Side-chain preferences of an antibody Fv against a Colwellia STAS/SEC14 protein

The starting design was an antibody Fv modelled against a STAS/SEC14 domain-containing protein from an unclassified Colwellia.

Target, possibly one domain of the protein: MIQKFASHGQCQLTLDNNIIIIDAEGPWNVEFFKQMHANLQQVVLENFININYGIIVILKGETLATQEGLDYHLYKVKHGTAKAIAINMIHSSFALTTQLEFEAVYKKAGIKNKFFSDTPTAKQWLEKELVSL

Starting design: VH: QITLKESGPTLVKPTQTLTLTCTFSGFSLDYKNSRFSWIRQPPGKALEWLASIDDKDEKEYNPSLKSRLTVTKDTSKNQVVLTMTNMDPVDTATYYCARELFGYMYYWGQGTLVTVSS VL: DIQMTQSPSSLSTSVGDRVTITCRASQDVGFAFAWYQQKPGKAPKLLIYDISTLNSGVASRFSGSGSGTDFTFTISSLQPEDVATYFCQQSHDFPRTFGQGTKLEIK

Predicted complex (target, then binder):
């Protein structure tokens, strides 16, 4: 029996030059990913429509997602425009499971990605990726 | 702020080649994340997607019309150009250029009606 | 090519009524599905993308639903400014394809 749910999880989007930082606290359902990607798409349309940009995701708390949520996330990332994505899971309660699930999503989407344990190192990596051809 | 405008002939004779230009302002074709599509609409009929070109010069064509279509871009002039050969009265339509983002047409030109008749 | 078939082809109803338009894709298009509004003499305007997500600035009376091959567009309470032709579009594959449109009028 299928039941509609409210969005689960929290996120905050901030800008640091050509990097969008997404700070997200799980767990996450498909309604969360729909809202997060709608907000992200608006930020891209307002700031980065013609500019290379990168994304840092900080995944914290109970970093588990529903399969429907991961399927939607894959769809949006595959059709997204980010040059690369850096993932910081230092505050995740489920780091191994989260890495396996999100790594599979990003591999299928074909986006350049790398996992980090701190935001400064993730930022340095993205800055290098943004200047490469 | 971001605008697209189609230009070209409004009347074309059968067998002639149509060349339409989309000129845009408020951004540059050199910028990343740019895909432009040409779409036509015969009077009172459905929209028909024709072709697109992206920032990496990768092109897609409607298979039913591919032999007649060429899409190119001129980044120095902020223009995308559609060429369609061997025009026929059934090709009479309003021709739109549109900017495709995330798979969808977020920005459209006003359209230009092209009539094909002798 | 993925064929998109809309129903009905035209609809006449009253201000305040609920409007429902359906669209069927000839194969599964996943999430890659949108609705456009086109007013006479104007270019189409993107209303709903990814099946159910309202584009920025679109009124909350508009909604979309569905999955796979069967999709529904709803106006919860028709307003006079909603007189237009409505189109579905799939973005799963090239060529991008559109439904034939539904012309909405007020009685």
């Amino acid at each position: 029996m299928i039941q509609k749910f409210a969005s689960h999880g929290q996120c905050q989007l901030t800008l640091d030059n050509n990097i969008i930082i997404i700070d997200a606290e799980g767990p996450w359902n498909v309604e969360f990913f729909k809202q997060m990607h709608a907000n992200l798409q608006q930020v891209v349309l307002e700031n980065f429509i013609n500019i290379n940009y990168g994304i840092i995701v900080i995944l914290k708390g109970e970093t588990l997602a529903t399969q429907e949520g991961l399927d939607y996330h894959l769809y949006k990332v595959k059709h997204g425009t980010a040059k690369a994505i850096a993932i910081n899971m230092i505050h995740s309660s489920f780091a191994l499971t989260t890495q396996l699930e999100f790594e599979a999503v990003y591999k299928k989407a074909g986006i350049k990605n790398k996992f980090f344990s701190d935001t400064p190192t993730a930022k340095q990596w993205l800055e290098k990726e943004l200047v490469s051809l | 702020q971001i605008t697209l405008k189609e230009s070209g002939p409004t009347l074309v004779k059968p067998t002639q080649t149509l060349t339409l230009t989309c000129t845009f302002s408020g951004f540059s074709l050199d910028y990343k994340n740019s895909r432009f599509s040409w779409i036509r609409q015969p009077p009172g009929k459905a929209l028909e997607w024709l072709a697109s070109i992206d920032d990496k010069d990768e092109k897609e064509y409607n298979p039913s019309l591919k032999s007649r279509l060429t899409v190119t871009k001129d980044t120095s002039k902020n223009q995308v150009v559609l060429t369609m050969t061997n025009m026929d009265p059934v090709d009479t339509a309003t021709y739109y250029c549109a900017r495709e983002l995330f798979g969808y047409m977020y920005y459209w030109g006003q359209g230009t009606l092209v009539t094909v008749s002798s | 090519d993925i064929q998109m078939t809309q129903s009905p082809s035209s609809l006449s109803t009253s201000v305040g009524d609920r409007v429902t338009i359906t669209c069927r894709a000839s194969q599964d298009v996943g999430f890659a599905f949108a609705w456009y509004q086109q007013k006479p003499g104007k270019a189409p305007k993107l209303l709903i993308y990814d099946i159910s997500t309202l584009n920025s600035g679109v009124a909350s009376r508009f909604s979309g639903s569905g999955s796979g091959t069967d999709f529904t567009f709803t106006i919860s309470s028709l307003q006079p400014e909603d007189v237009a032709t409505y189109f579905c579009q799939q973005s799963h594959d090239f060529p991008r394809t559109f439904g034939q449109g539904t012309k909405l009028e007020i009685k």

Numbering is sequential along each chain. H: and L: mark the binder's heavy and light chains, and unprefixed residues belong to the target. All structures and effects on binding were computed, and none was measured.

The Fv lay across both helices and loops. From CDR-H3, H:Phe102 rested against helical Gln41, Val44 and Leu45 and the loop residue Thr81. CDR-H1 met the loops at Asn50 and Thr81. The light chain covered helical Tyr72 and Tyr75, with L:Asp50 forming a salt bridge to Lys76. Each mutant was built from and compared with the template, meaning the best design so far.

1. L:p.Tyr49Gln decreased predicted affinity. This framework tyrosine had leaned against Gln41, and the mutant could not be placed reliably on the target. A flexible amide may be a poor replacement for the ring's broad packing surface.

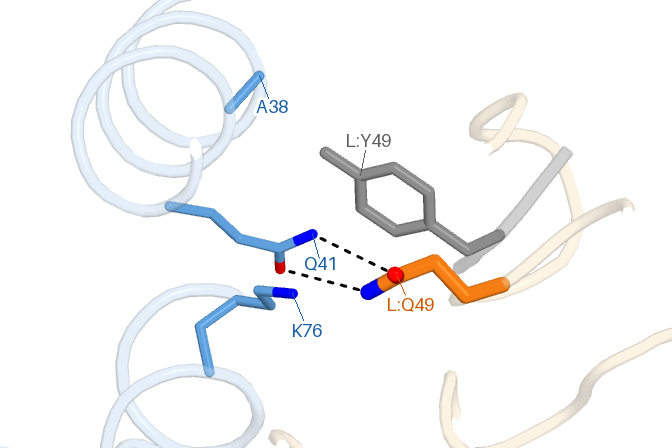
L:p.Tyr49Gln near Ala38, Gln41 and Lys76, with the old side chain gray, the new one orange and target residues blue. In every panel, a dashed line is a polar contact in that particular model; the discussion ignores those that don't recur across predictions.

2. H:p.Tyr31Pro + H:p.Leu101Thr + H:p.Tyr104Phe + L:p.Tyr49Phe was predicted to be strongly deleterious. The original residues had contacted Asn50, Ile49, Tyr75 and Gln41, respectively. Proline restricts the backbone and phenylalanine lacks tyrosine's hydroxyl, but with four substitutions and no trustworthy pose, the cause remained open.

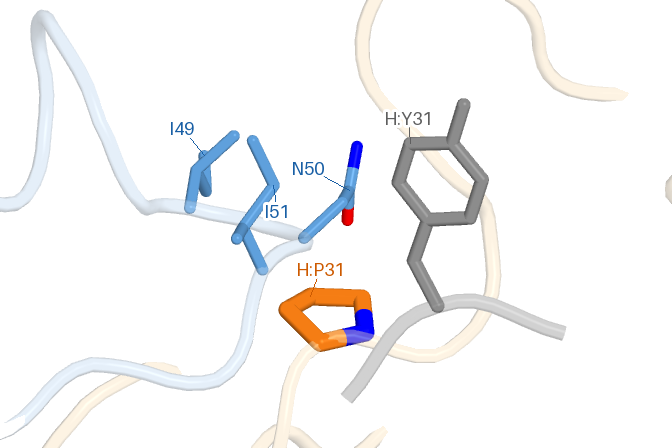
H:p.Tyr31Pro, overlaid on the template's pose, near Ile49, Asn50 and Ile51.

3. With H:p.Tyr104Arg + H:p.Tyr107His + L:p.Phe31Met + L:p.Tyr49His, the modelled interaction got much weaker. The four original rings had together engaged Gln41, Ile49, Tyr72 and Tyr75. Lost aromatic packing was a plausible cause, although the mutant's placement was too uncertain to show it.

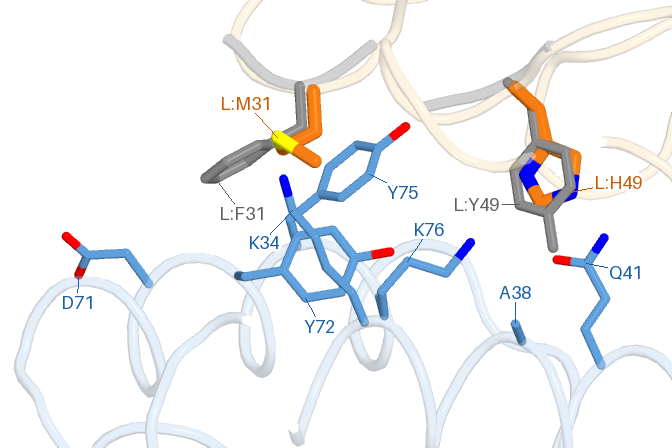
L:p.Phe31Met + L:p.Tyr49His, overlaid on the template's pose, near Gln41, Tyr72 and Tyr75.

4. H:p.Gly103Asn greatly increased predicted affinity, and this mutant became the template. The CDR-H3 glycine had made no stable contact, whereas asparagine hydrogen-bonded to Tyr75 and lay against His79. Its short amide apparently suited the polar edges of those rings. Elsewhere, H:Ser28 and H:Tyr31 gained hydrogen bonds to the loop around Ile49, while H:Arg99 lost its bond there, so the benefit may have included a wider adjustment.

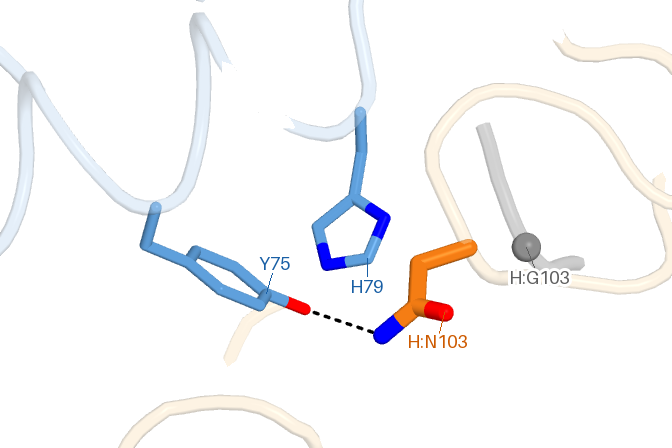
H:p.Gly103Asn beside Tyr75 and His79.

5. L:p.Thr53Val was predicted to be neutral and was not kept. This CDR-L2 threonine had only grazed Ala38, and the similarly sized valine brushed Ala38 and Tyr72. The hydroxyl seemed dispensable at so marginal a contact.

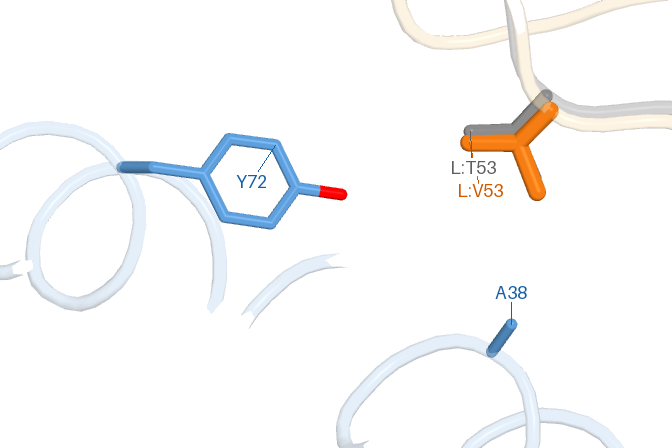
L:p.Thr53Val near Ala38 and Tyr72.

6. Predicted affinity decreased with H:p.Lys32Asp + H:p.Tyr104Ala + H:p.Tyr106Arg + L:p.Ser56Thr. The heavy-chain substitutions removed hydrogen bonds to the Ala82 backbone, Tyr75 and Gln41, respectively, and the light-chain one ended a faint contact with Gln42. The new side chains offered almost nothing in exchange, which probably mattered, but none could be blamed alone.

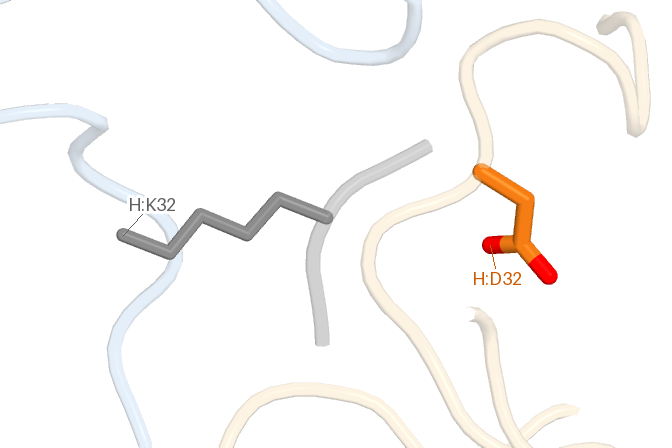
H:p.Lys32Asp, with the template overlaid on the mutant's pose.

7. H:p.Phe36Leu left predicted affinity essentially unchanged, and the template stood. Neither hydrophobic side chain at this CDR-H1 position made lasting contact with the target.

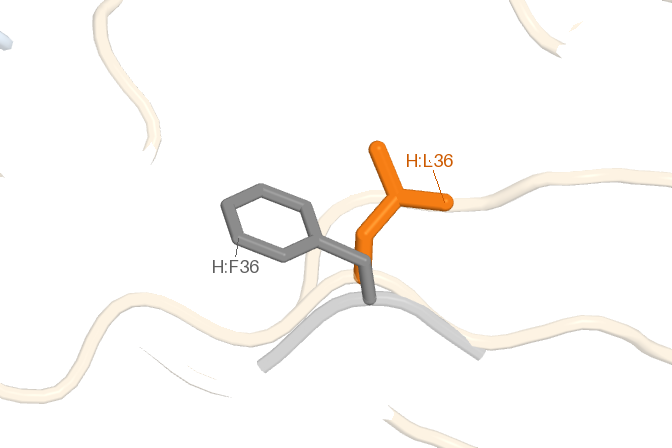
H:p.Phe36Leu, with no target residue near enough to draw.

8. For H:p.Lys32Leu, the prediction was neutral. In CDR-H1, lysine had rested on Thr81 and hydrogen-bonded to the Ala82 backbone. Leucine kept only the Thr81 contact, suggesting that the bond added little, perhaps because water satisfies an amino group about as well. The template retained lysine.

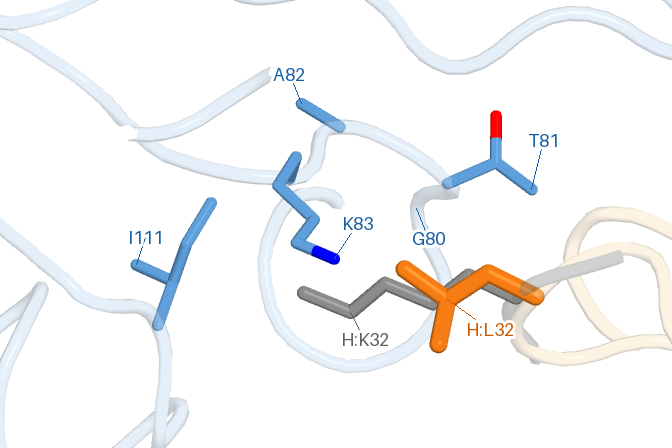
H:p.Lys32Leu near Thr81, Ala82 and Lys83.

9. H:p.Lys32Arg + H:p.Tyr107Val + L:p.Phe31Leu + L:p.Ala32Lys sharply decreased predicted affinity. Arginine formed hydrogen bonds to the backbones of Val77, Gly80 and Ala109, while H:Val107 made no stable contact. In CDR-L1, leucine lost the phenylalanine's packing against Asp71, Tyr72 and Tyr75, and lysine only skimmed Tyr75. H:Asn103 also lost its bond to Tyr75. Losses along this helix seemed to outweigh the arginine's added contacts.

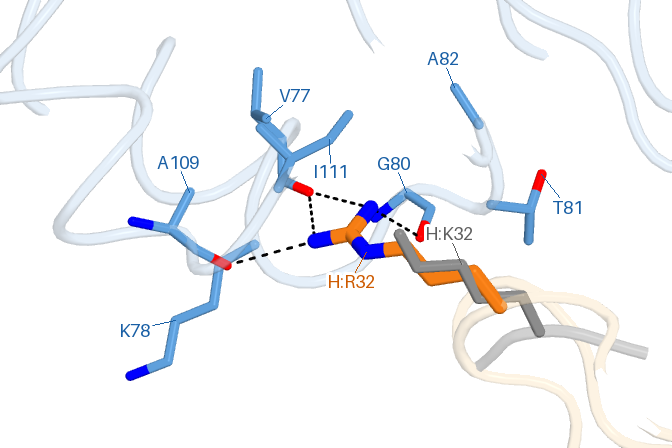
H:p.Lys32Arg among Val77, Gly80, Thr81, Ala82, Ala109 and Ile111.

10. After H:p.Lys32Gln, the modelled interaction was about as strong as before, and the template stayed. Glutamine gave up the Ala82 bond and lay against Thr81 and Lys83. A positive charge therefore appeared unnecessary here.

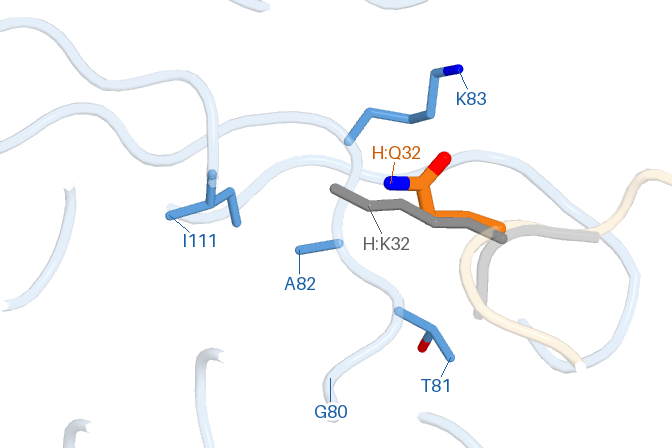
H:p.Lys32Gln beside Thr81, Ala82 and Lys83.

11. H:p.Lys32Thr was likewise predicted to be neutral and was not adopted. Threonine kept the Thr81 contact and hydrogen-bonded to Lys83 instead of Ala82. Even a short, branched side chain could evidently serve against this loop.

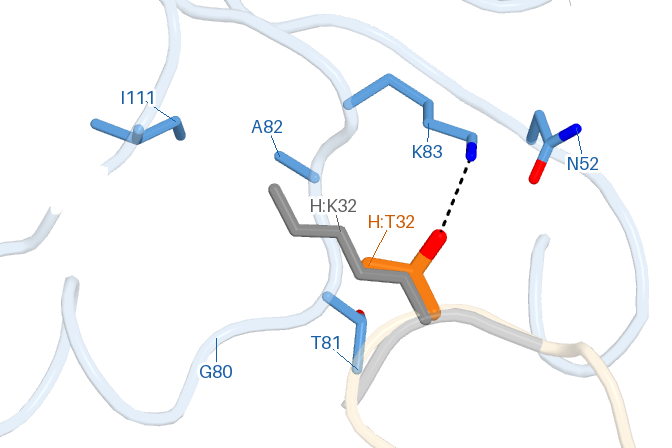
H:p.Lys32Thr near Asn52, Thr81, Ala82 and Lys83.

12. Predicted affinity held steady with H:p.Tyr31Lys. The CDR-H1 tyrosine had nestled against Phe48, Ile49, Asn50 and Thr81, hydrogen-bonding to Thr81 and the Phe48 backbone. Lysine touched Ile49 and bonded to the backbones of Phe48 and Ile51. Loops often expose carbonyls to such donors, which may have offset the missing ring. The template was unchanged.

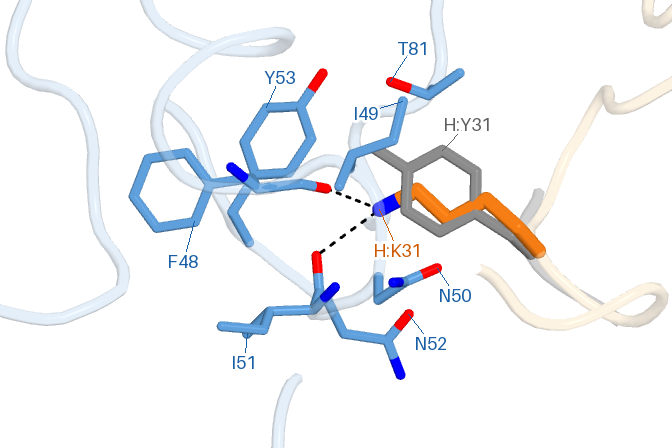
H:p.Tyr31Lys near Phe48, Ile49, Asn50, Ile51 and Thr81.

13. The modelled interaction got weaker with H:p.Phe102Ser. Serine hydrogen-bonded to Gln41 but lost the ring's packing against Gln41, Val44, Leu45 and Thr81, and L:Tyr49 also lost its packing against Gln41. A small polar group apparently could not make up for uncovering this partly hydrophobic patch.

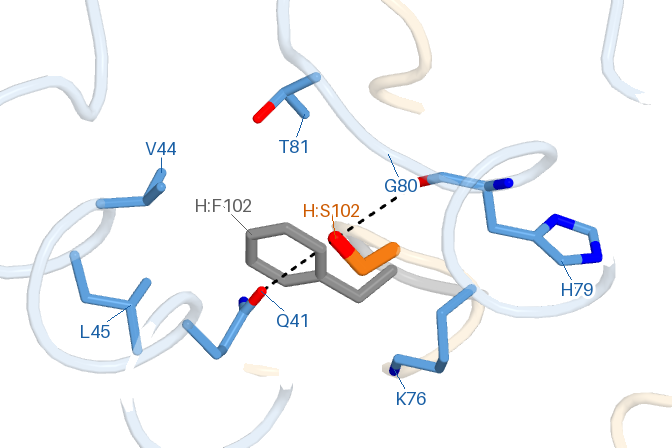
H:p.Phe102Ser facing Gln41, Val44, Leu45 and Thr81.

14. H:p.Tyr31Gln made no appreciable difference to predicted affinity and was not carried forward. Glutamine lacked the ring's packing but hydrogen-bonded to the backbones of Phe48 and Ile49. Tyrosine, lysine and glutamine all reached the Phe48 backbone, suggesting that a long hydrogen-bond donor was sufficient.

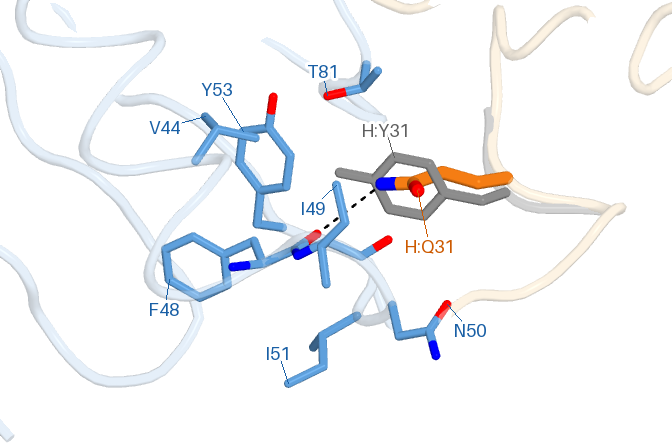
H:p.Tyr31Gln beside Phe48, Ile49, Asn50 and Thr81.

15. The combination H:p.Phe27His + H:p.Tyr31Thr + L:p.Phe31Ile + L:p.Ala32Leu was predicted to be highly deleterious. Histidine loosened the contact with Asn50, and threonine bonded to the backbone of Ile49 instead of Phe48. Both new CDR-L1 residues still met Tyr75, but the Asp71 contact disappeared, as did the bond from H:Asn103 to Tyr75. The parallel with mutant 9 suggested that reshaping this CDR-L1 pair disturbed the fit around Tyr75, though neither position was tested alone.

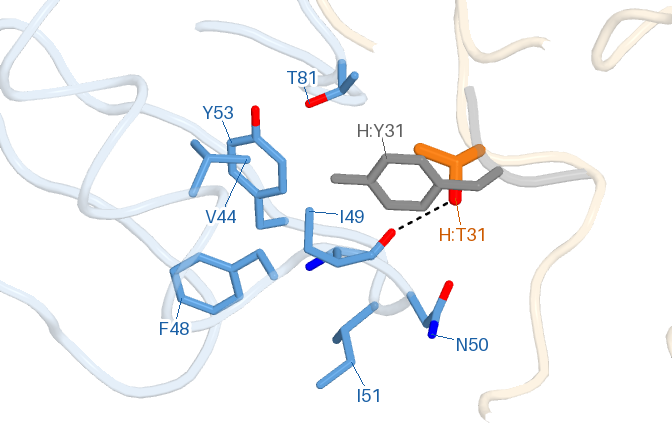
H:p.Tyr31Thr near Phe48, Ile49, Asn50 and Thr81.

16. H:p.Asp55Glu + H:p.Leu101Met + H:p.Tyr104Leu + H:p.Tyr106Gln left the modelled interaction about the same, so the template remained. Replacing the two CDR-H3 tyrosines removed their hydrogen bonds to Tyr75 and Gln41. Methionine settled against Leu45 and Ile49, which H:Leu101 had only brushed, and the CDR-H2 position stayed out of contact. Either hydrophobic packing compensated for the lost bonds, or they had contributed little.

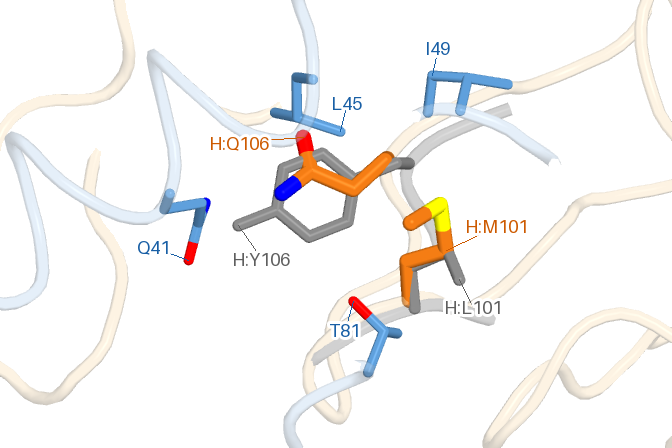
H:p.Leu101Met + H:p.Tyr106Gln near Gln41, Leu45, Ile49 and Thr81.

17. With H:p.Arg99Ser + H:p.Tyr104Leu + H:p.Tyr106Leu + L:p.Asp93Ser, predicted affinity increased, and all four substitutions were kept. H:Leu106 traded the tyrosine's hydrogen bond to Gln41 for packing against Leu45, while H:Leu104 gave up the Tyr75 bond and just grazed Gln41. H:Arg99 had scarcely reached Ile49, and neither serine made a stable contact. The L:Asp50 backbone gained a bond to Lys34, although that residue lost its bond to Tyr75. Pairing leucine with leucine was a plausible source of the gain, but no mutant isolated it.

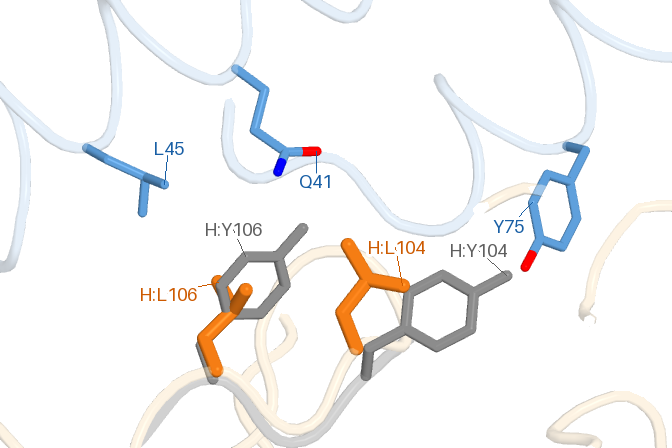
H:p.Tyr104Leu + H:p.Tyr106Leu near Gln41, Leu45 and Tyr75.

Mutant 17 ranked best overall, with predicted affinity far above that of the starting design. It carried H:p.Arg99Ser + H:p.Gly103Asn + H:p.Tyr104Leu + H:p.Tyr106Leu + L:p.Asp93Ser, and its interface was modelled with confidence.

Final design: VH: QITLKESGPTLVKPTQTLTLTCTFSGFSLDYKNSRFSWIRQPPGKALEWLASIDDKDEKEYNPSLKSRLTVTKDTSKNQVVLTMTNMDPVDTATYYCASELFNLMLYWGQGTLVTVSS VL: DIQMTQSPSSLSTSVGDRVTITCRASQDVGFAFAWYQQKPGKAPKLLIYDISTLNSGVASRFSGSGSGTDFTFTISSLQPEDVATYFCQQSHSFPRTFGQGTKLEIK

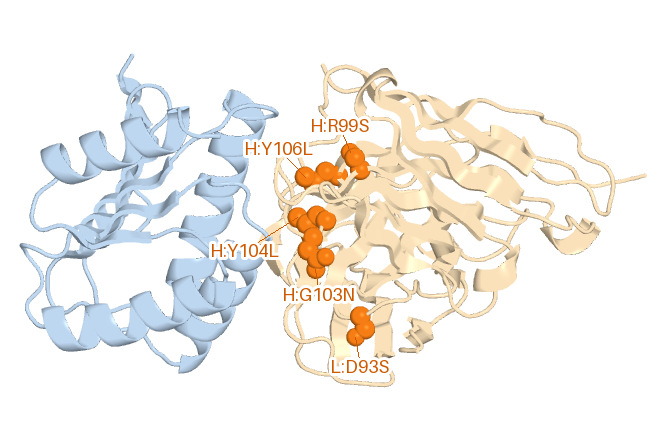
The whole final complex, with the target pale blue, the binder pale orange and side chains that differ from the start as orange spheres.

Against this target, the predictions favored a large hydrophobic side chain, H:Phe102, over Val44 and Leu45, next to a short amide, H:Asn103, reaching Tyr75 and His79. They also favored the ring of L:Tyr49 against Gln41. Single substitutions supported these three preferences. Less certainly, combined mutants pointed to aliphatic H:Leu106 against Leu45, and to aromatic L:Phe31 with small L:Ala32 against the Tyr75 helix. Acidic L:Asp50 paired with Lys76 but was never varied.

The loop-facing positions were more permissive. H:Tyr31 could give way to other long hydrogen-bond donors, and H:Lys32 to several side chains that still met Thr81. The predictions argued against smaller polar replacements for H:Phe102 or L:Tyr49, and against combinations that altered both CDR-L1 residues and cost H:Asn103 its bond to Tyr75, even when new hydrogen bonds formed elsewhere.